The target is a CRAL-TRIO domain-containing protein from a viral metagenome.

Target sequence: MELEFPCPHYILYEPLNDTETIKFVERYKEKFRDRIEVEEIDACILYSSDMFSQRFSSWISEIPKQTGNLRIMIVWHAEFLTSACQQMLRRQLEQRSFRNRVWFHVENPSGIQSAIVSRCITKRMPTIIKTPEYTKE

Starting nanobody, numbered sequentially along the chain: QVQLQESGGGLVQPGGSLRLSCAASGSDISLYTVGWYRQPPGKQREWVATISTSGSTTYADSVKGRFAISRDNAKNTVYLQMNDLKPEDTAVYYCNAFRYGRSSWGQGTQVTVSS

Co-folded model of the target and the binder:
Amino acid sequence: MELEFPCPHYILYEPLNDTETIKFVERYKEKFRDRIEVEEIDACILYSSDMFSQRFSSWISEIPKQTGNLRIMIVWHAEFLTSACQQMLRRQLEQRSFRNRVWFHVENPSGIQSAIVSRCITKRMPTIIKTPEYTKE
Amino acid sequence: QVQLQESGGGLVQPGGSLRLSCAASGSDISLYTVGWYRQPPGKQREWVATISTSGSTTYADSVKGRFAISRDNAKNTVYLQMNDLKPEDTAVYYCNAFRYGRSSWGQGTQVTVSS
């Protein structure tokens, strides 16, 4: 999968599992590690609009630690974000996208409001079908 | 895969201080986004503070200026320094280690702020 810098906002869509999404994140971080600052949120854990908004608003208000770096927030399981969270994100994406990017991981993109989708590039992760065997992650 | 053990809770008077520890085993804590959460009596769990893999820290509005999260990679441990404690800080405090959409939780440590 082609790695673009600076990246757009992404919707990272993987319907079966998160293995290819993790690989994409790892490859991007390896290639651009000196030019990016990456943080993560789990929408399943920050399930109240108040908690998510406080965490995200604090992050997006910061400037890069290194001048010129791109700041990326990965929101895992983003279809669990409430409508209120998504409306706040839409406004922030409009106002604060010069040095900030958000990557939304989803298993089902229908849970993301169209106003957010229109500001993102959707990447459908490759579907890999393997014979099951014992695995540890 | 990473296992977390909190310690350092206890009974303290208002205005006092405590330092919580989250000791990690089974994996290197520096690979994780680590957060402190708390569950007050009769309430839902709420976020307190986060330290990212790069060392960036963020705090809930209710604790800014009073609490400080830090990481000691040599000891594989994350800390929460809690100053100017108030009765509303009374809760069970949990440590969470998060990486690539997956979480590990500690068992929690009780903090009670009472005169």

All structures and binding outcomes here are computational predictions, and none has been measured.

The first variant puts tyrosine in place of Ser54, alanine in place of Gly101 and threonine in place of Ser103. What follows is weaker predicted binding, so the starting design remains the reference, the design to build on and compare against. In the binder's CDR2 loop, Tyr54 rests against target Glu37, Val38 and Lys65, while Ala101 in CDR3 meets target Asp18 and Trp76. The original residues only grazed the surface, but filling that space may have a cost: framework Tyr37 loses contact with target Leu46.

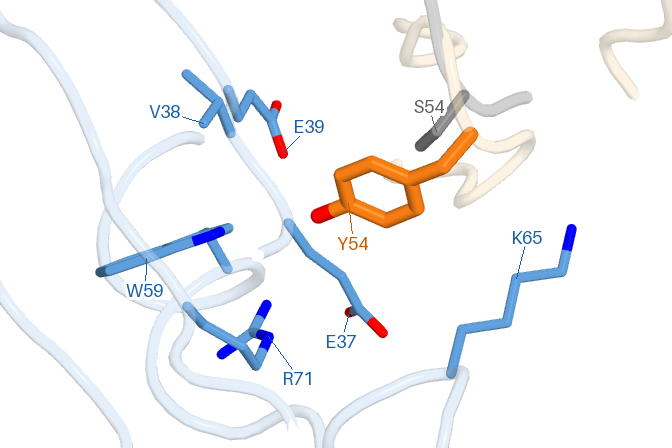
Tyrosine (orange) in place of Ser54 (gray), with target residues including Glu37, Val38 and Lys65 in blue. These views use one predicted model apiece and draw its polar contacts as dashes; the text counts only contacts that most of the models share.

The binder bearing glutamine in place of Thr50, leucine in place of Phe98 and tyrosine in place of Gly101 is predicted to underperform the reference. Gln50 in CDR2 still lies against target Arg55. In CDR3, Leu98 lacks phenylalanine's contact with target Trp76, while Tyr101 reaches that ring and hydrogen-bonds to target Asp18. These contacts do not readily explain the decline.

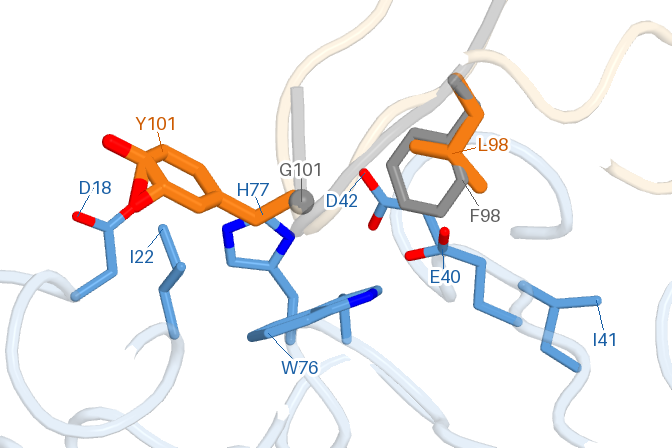
Tyrosine in place of Gly101 and leucine in place of Phe98, with target Asp18, Glu40 and Trp76.

With arginine in place of Ser56, alanine in place of Phe98 and asparagine in place of Arg102, the modelled interaction is severely undermined. No reliable arrangement of the complex emerges. In the reference, binder Phe98 covers target Glu40, Ile41, Asp42 and Trp76, and binder Arg102 forms a salt bridge with target Asp18. Removing both ring and charge plausibly unmoors CDR3.

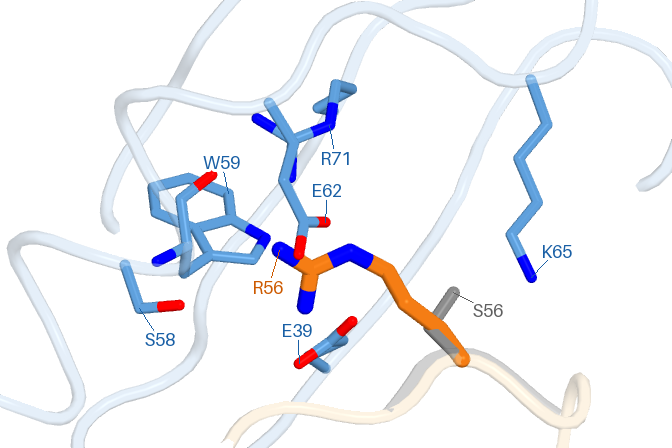
Arginine in place of Ser56, overlaid on the reference pose, with target Glu39, Glu62 and Lys65.

Per the model, combining asparagine in place of Ser56, histidine in place of Arg99 and serine in place of Gly101 probably lowers affinity. Asn56 leans on target Lys65 and Ser101 hydrogen-bonds to target Asp18, while His99 gives up a faint contact with target Glu40. Losing arginine's positive charge near an acidic surface may outweigh the additions.

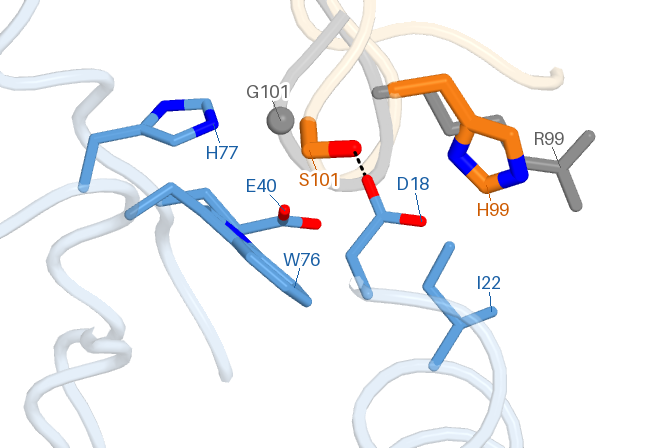
Serine in place of Gly101 and histidine in place of Arg99, with target Asp18, Glu40 and Trp76.

The binder next receives arginine in place of Ser56 alone. Predicted binding is enhanced, and this variant becomes the reference. Where serine only skimmed the target, the long cationic side chain forms salt bridges with target Glu37 and Glu62 and a hydrogen bond to the backbone of Ile63. These apparently outweigh the nearby like charge of target Arg71 and a lost contact between binder Tyr37 and target Leu46. The earlier collapse with Arg56 therefore probably arose from its companion mutations.

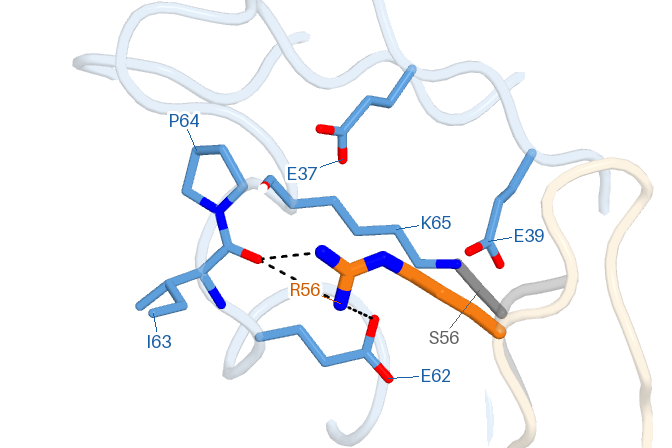
Arginine in place of Ser56, with target Glu37, Glu62 and Ile63.

The binder bearing alanine in place of Asp28 performs much like the reference in the prediction, and is not kept. Neither side chain at this CDR1 position makes lasting contact with the target, which likely explains the indifference.

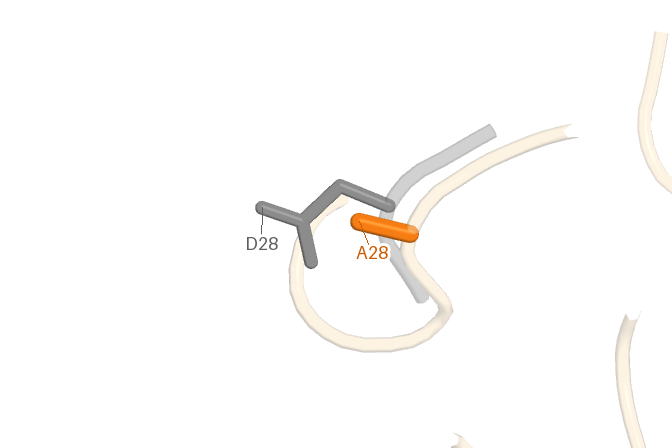
Alanine in place of Asp28, with no target residue near enough to draw.

With glycine in place of Arg99, aspartate in place of Gly101 and arginine in place of Ser103, the computed interaction is badly undermined, and the binder cannot be placed with confidence. All three original CDR3 residues touched the target only lightly. Aspartate might be repelled by target Glu40 and Asp42, and moving a glycine could reshape the loop, but these effects cannot be separated.

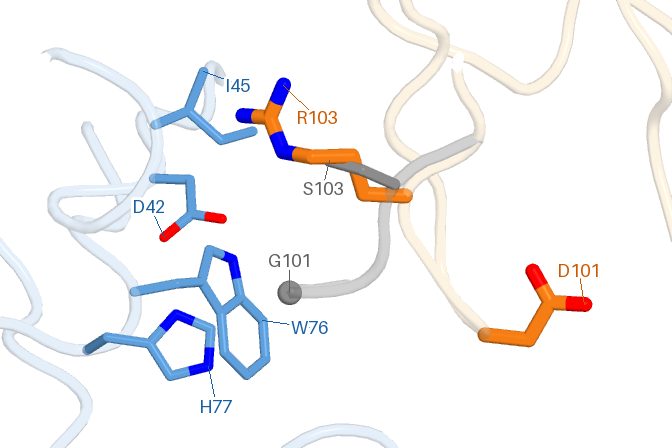
Aspartate in place of Gly101 and arginine in place of Ser103, overlaid on the reference pose, with target Asp42, Ile45 and Trp76.

Per the model, tryptophan in place of Phe98 probably lowers affinity sharply. This single mutation leaves no trustworthy bound structure. Phenylalanine fitted against target Glu40, Ile41, Asp42 and Trp76, so the likely reading is that the larger double ring has too little room there.

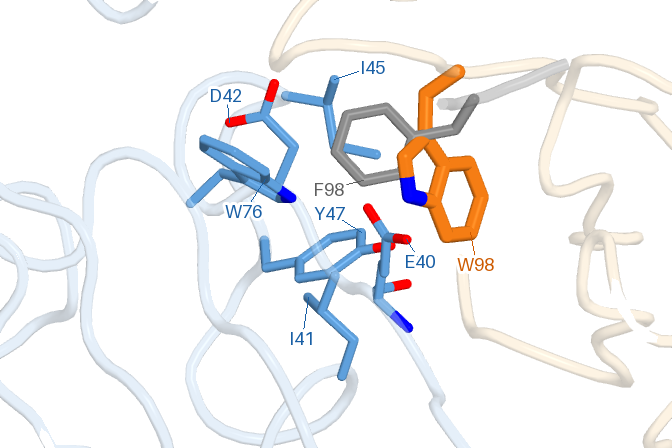
Tryptophan in place of Phe98, with target Glu40, Ile41, Asp42 and Trp76.

The binder now takes alanine in place of Asp28, serine in place of Arg56 and isoleucine in place of Phe98. What follows is stronger predicted binding, and all three mutations carry into the new reference. Restoring Ser56 surrenders arginine's salt bridges, and Ile98 touches only target Glu40 and Asp42. However, Thr33 in CDR1 gains a hydrogen bond to the backbone of target Glu40. The framework also resettles: Tyr37 trades target Ile45 for Leu46 and Met51, Trp47 leaves target Leu46, and Asp61 loses its backbone hydrogen bond to target Gln54. A compact residue at 98 may let the binder sit closer to the target strand, although isoleucine is not tested alone.

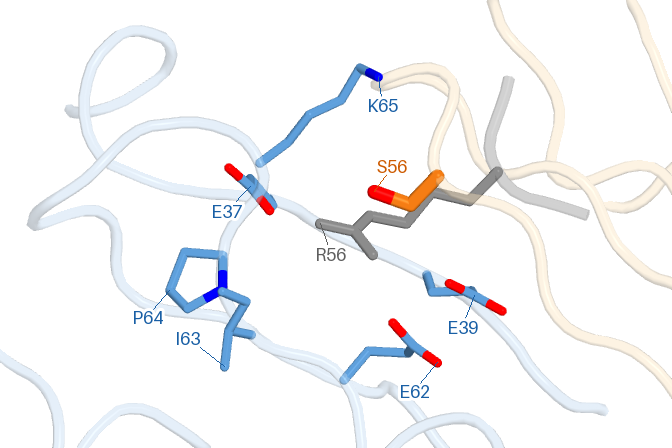
Serine in place of Arg56, with target Glu37, Glu62 and Lys65.

The binder bearing isoleucine in place of Thr33 is predicted to fall far short of the reference. Isoleucine still touches target Glu39, but has no hydroxyl to bond with the backbone of target Glu40. Binder Ser54 also loses contact with target Glu37. Since threonine and isoleucine are both beta-branched, the comparison suggests that the hydrogen bond matters, though extra bulk may contribute.

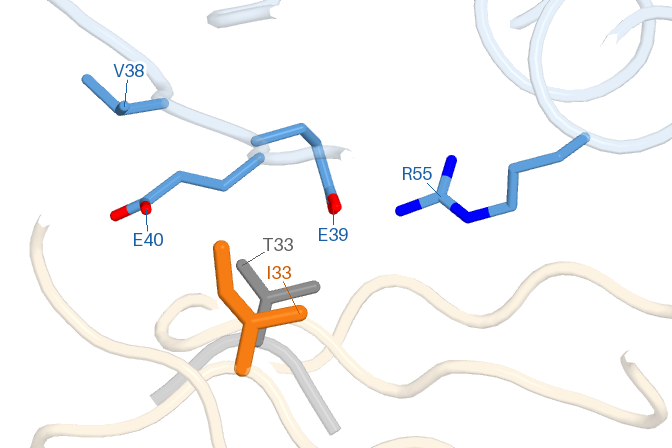
Isoleucine in place of Thr33, with target Glu39 and Glu40.

With tyrosine in place of Gly55, lysine in place of Arg99 and arginine in place of Tyr100, the predicted interaction is greatly weakened, leaving no dependable pose. Binder Tyr100 had lain against Ile22, Val25 and Glu26 on a target helix, with its backbone bonded to target Glu40. Arginine may replace that aromatic surface poorly, and tyrosine at 55 could strain CDR2.

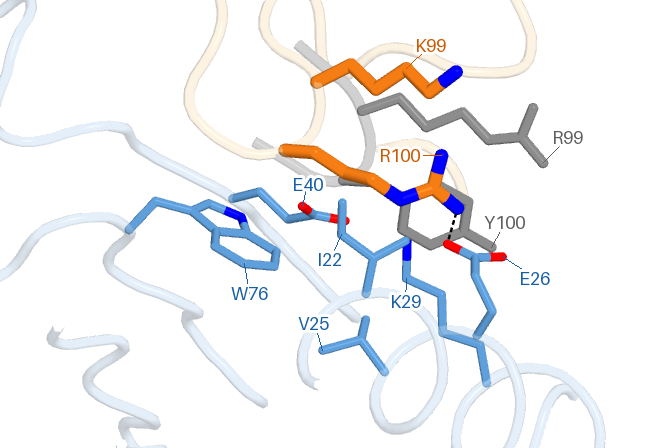
Arginine in place of Tyr100 and lysine in place of Arg99, with target Ile22, Val25, Glu26 and Glu40.

Per the model, tyrosine in place of Thr50, tyrosine in place of Ile98 and lysine in place of Arg102 together probably reduce affinity steeply. Lys102 preserves the salt bridge to target Asp18, and both tyrosines hydrogen-bond to the backbone of target Glu40. Yet the binder shifts, its Thr33 loses that same backbone, and its Tyr37 moves from target Leu46 and Met51 to Tyr47. The large rings seem to make their contacts at the expense of the earlier fit.

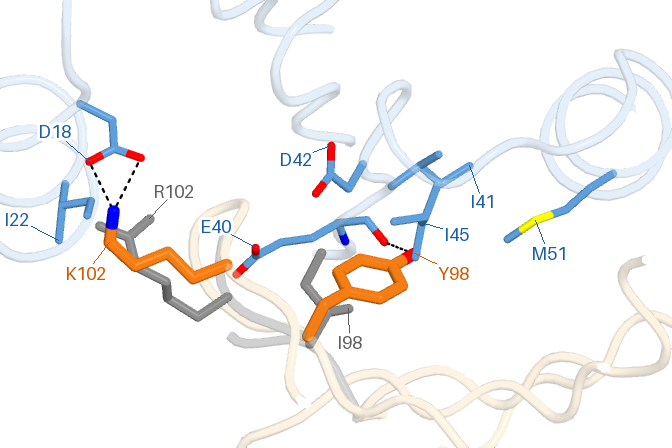
Tyrosine in place of Ile98 and lysine in place of Arg102, with target Asp18, Glu40 and Asp42.

Another variant carries tyrosine in place of Thr33, tryptophan in place of Ser54 and tyrosine in place of Ile98. Expected binding is heavily impaired, and no convincing complex forms. The three smaller residues had lined the target strand from Glu37 to Asp42. Aromatic replacements probably crowd it, besides removing the Thr33 hydroxyl.

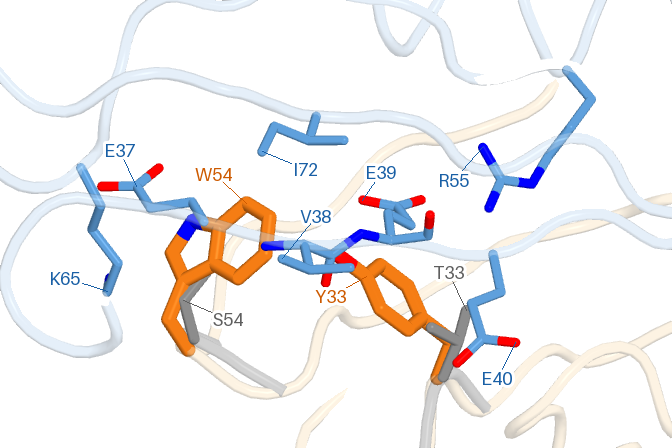
Tryptophan in place of Ser54 and tyrosine in place of Thr33, overlaid on the reference pose, with target Glu37 through Glu40.

The binder bearing isoleucine in place of Thr53 underperforms the reference by a wide predicted margin. This CDR2 threonine only brushed target Val38, and isoleucine makes no steady contact. Elsewhere, binder Asp61 regains its bond to target Gln54, but binder Thr33, Tyr37 and Ile98 lose their links to the target's Glu40 backbone, Met51 and Asp42, respectively. Thr53 may therefore help position its neighbors.

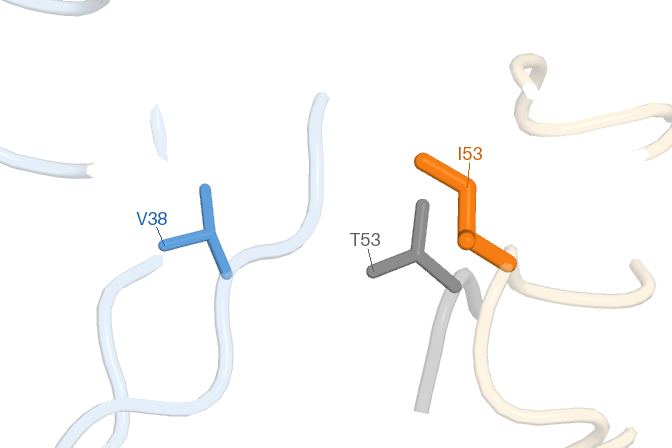
Isoleucine in place of Thr53, with target Val38.

With leucine in place of Thr50, arginine in place of Ser52 and leucine in place of Ser54, the modelled interaction is deeply undermined. The original residues met target Arg55, Glu39 and Glu37, respectively. The binder now adopts a different pose, with Leu50 on target Asp42 and Cys44, Arg52 salt-bridged to target Glu40, and Leu54 near target Ile22. The bulkier CDR2 presumably no longer suits its former polar site.

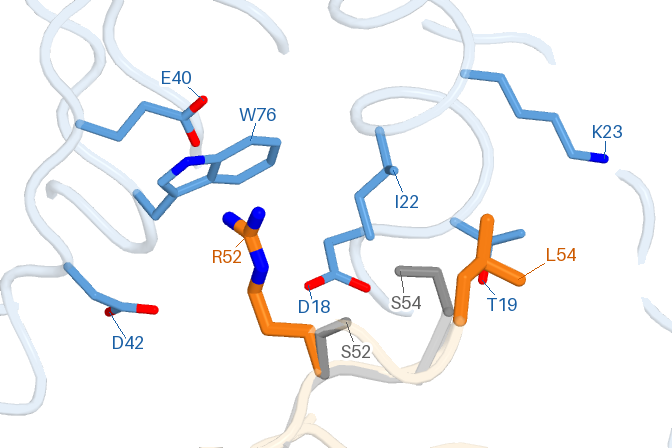
Arginine in place of Ser52 and leucine in place of Ser54, with the reference overlaid on the new pose beside target Ile22, Glu40 and Trp76.

The best design overall has alanine in place of Asp28 and isoleucine in place of Phe98, with position 56 back to serine. It is predicted to bind far better than the starting nanobody.

Final sequence: QVQLQESGGGLVQPGGSLRLSCAASGSAISLYTVGWYRQPPGKQREWVATISTSGSTTYADSVKGRFAISRDNAKNTVYLQMNDLKPEDTAVYYCNAIRYGRSSWGQGTQVTVSS

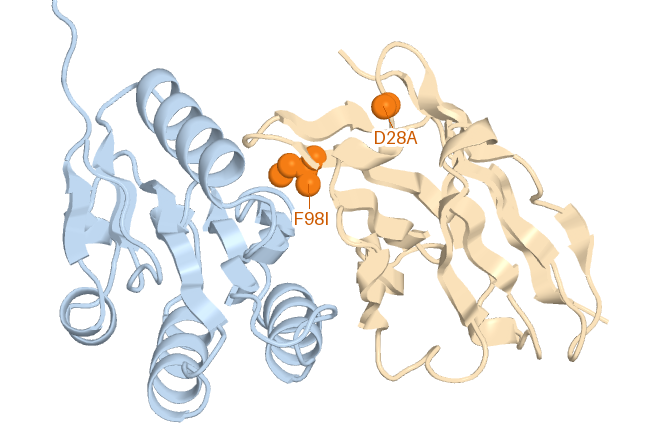
The final complex, with the target pale blue, the binder pale orange, and binder Ala28 and Ile98 as orange spheres.

The predictions favor a binder that fits closely along the target strand from Glu37 to Asp42, with hydrogen bonds to target Glu40 from the Thr33 hydroxyl and the backbones of Tyr100 and Gly101. In CDR3, the favored combination is compact, hydrophobic isoleucine at 98, an aromatic ring at 100 against the target helix, and a positive charge at 102 facing target Asp18. In CDR2, it is small polar residues at 50, 52, 53 and 54; arginine at 56 helps in the starting background but is dispensable. Framework Tyr37, Trp47 and Trp105 supply aromatic cover for target Ile45, Leu46 and the helix bearing Met51.

The predictions argue most directly against tryptophan at 98 and isoleucine at 33 or 53. Replacing Gly101 or enlarging Thr50 or Ser54 also fares poorly, though always alongside other mutations. On this surface, they favor preserving the close backbone fit over adding bulk for extra contacts.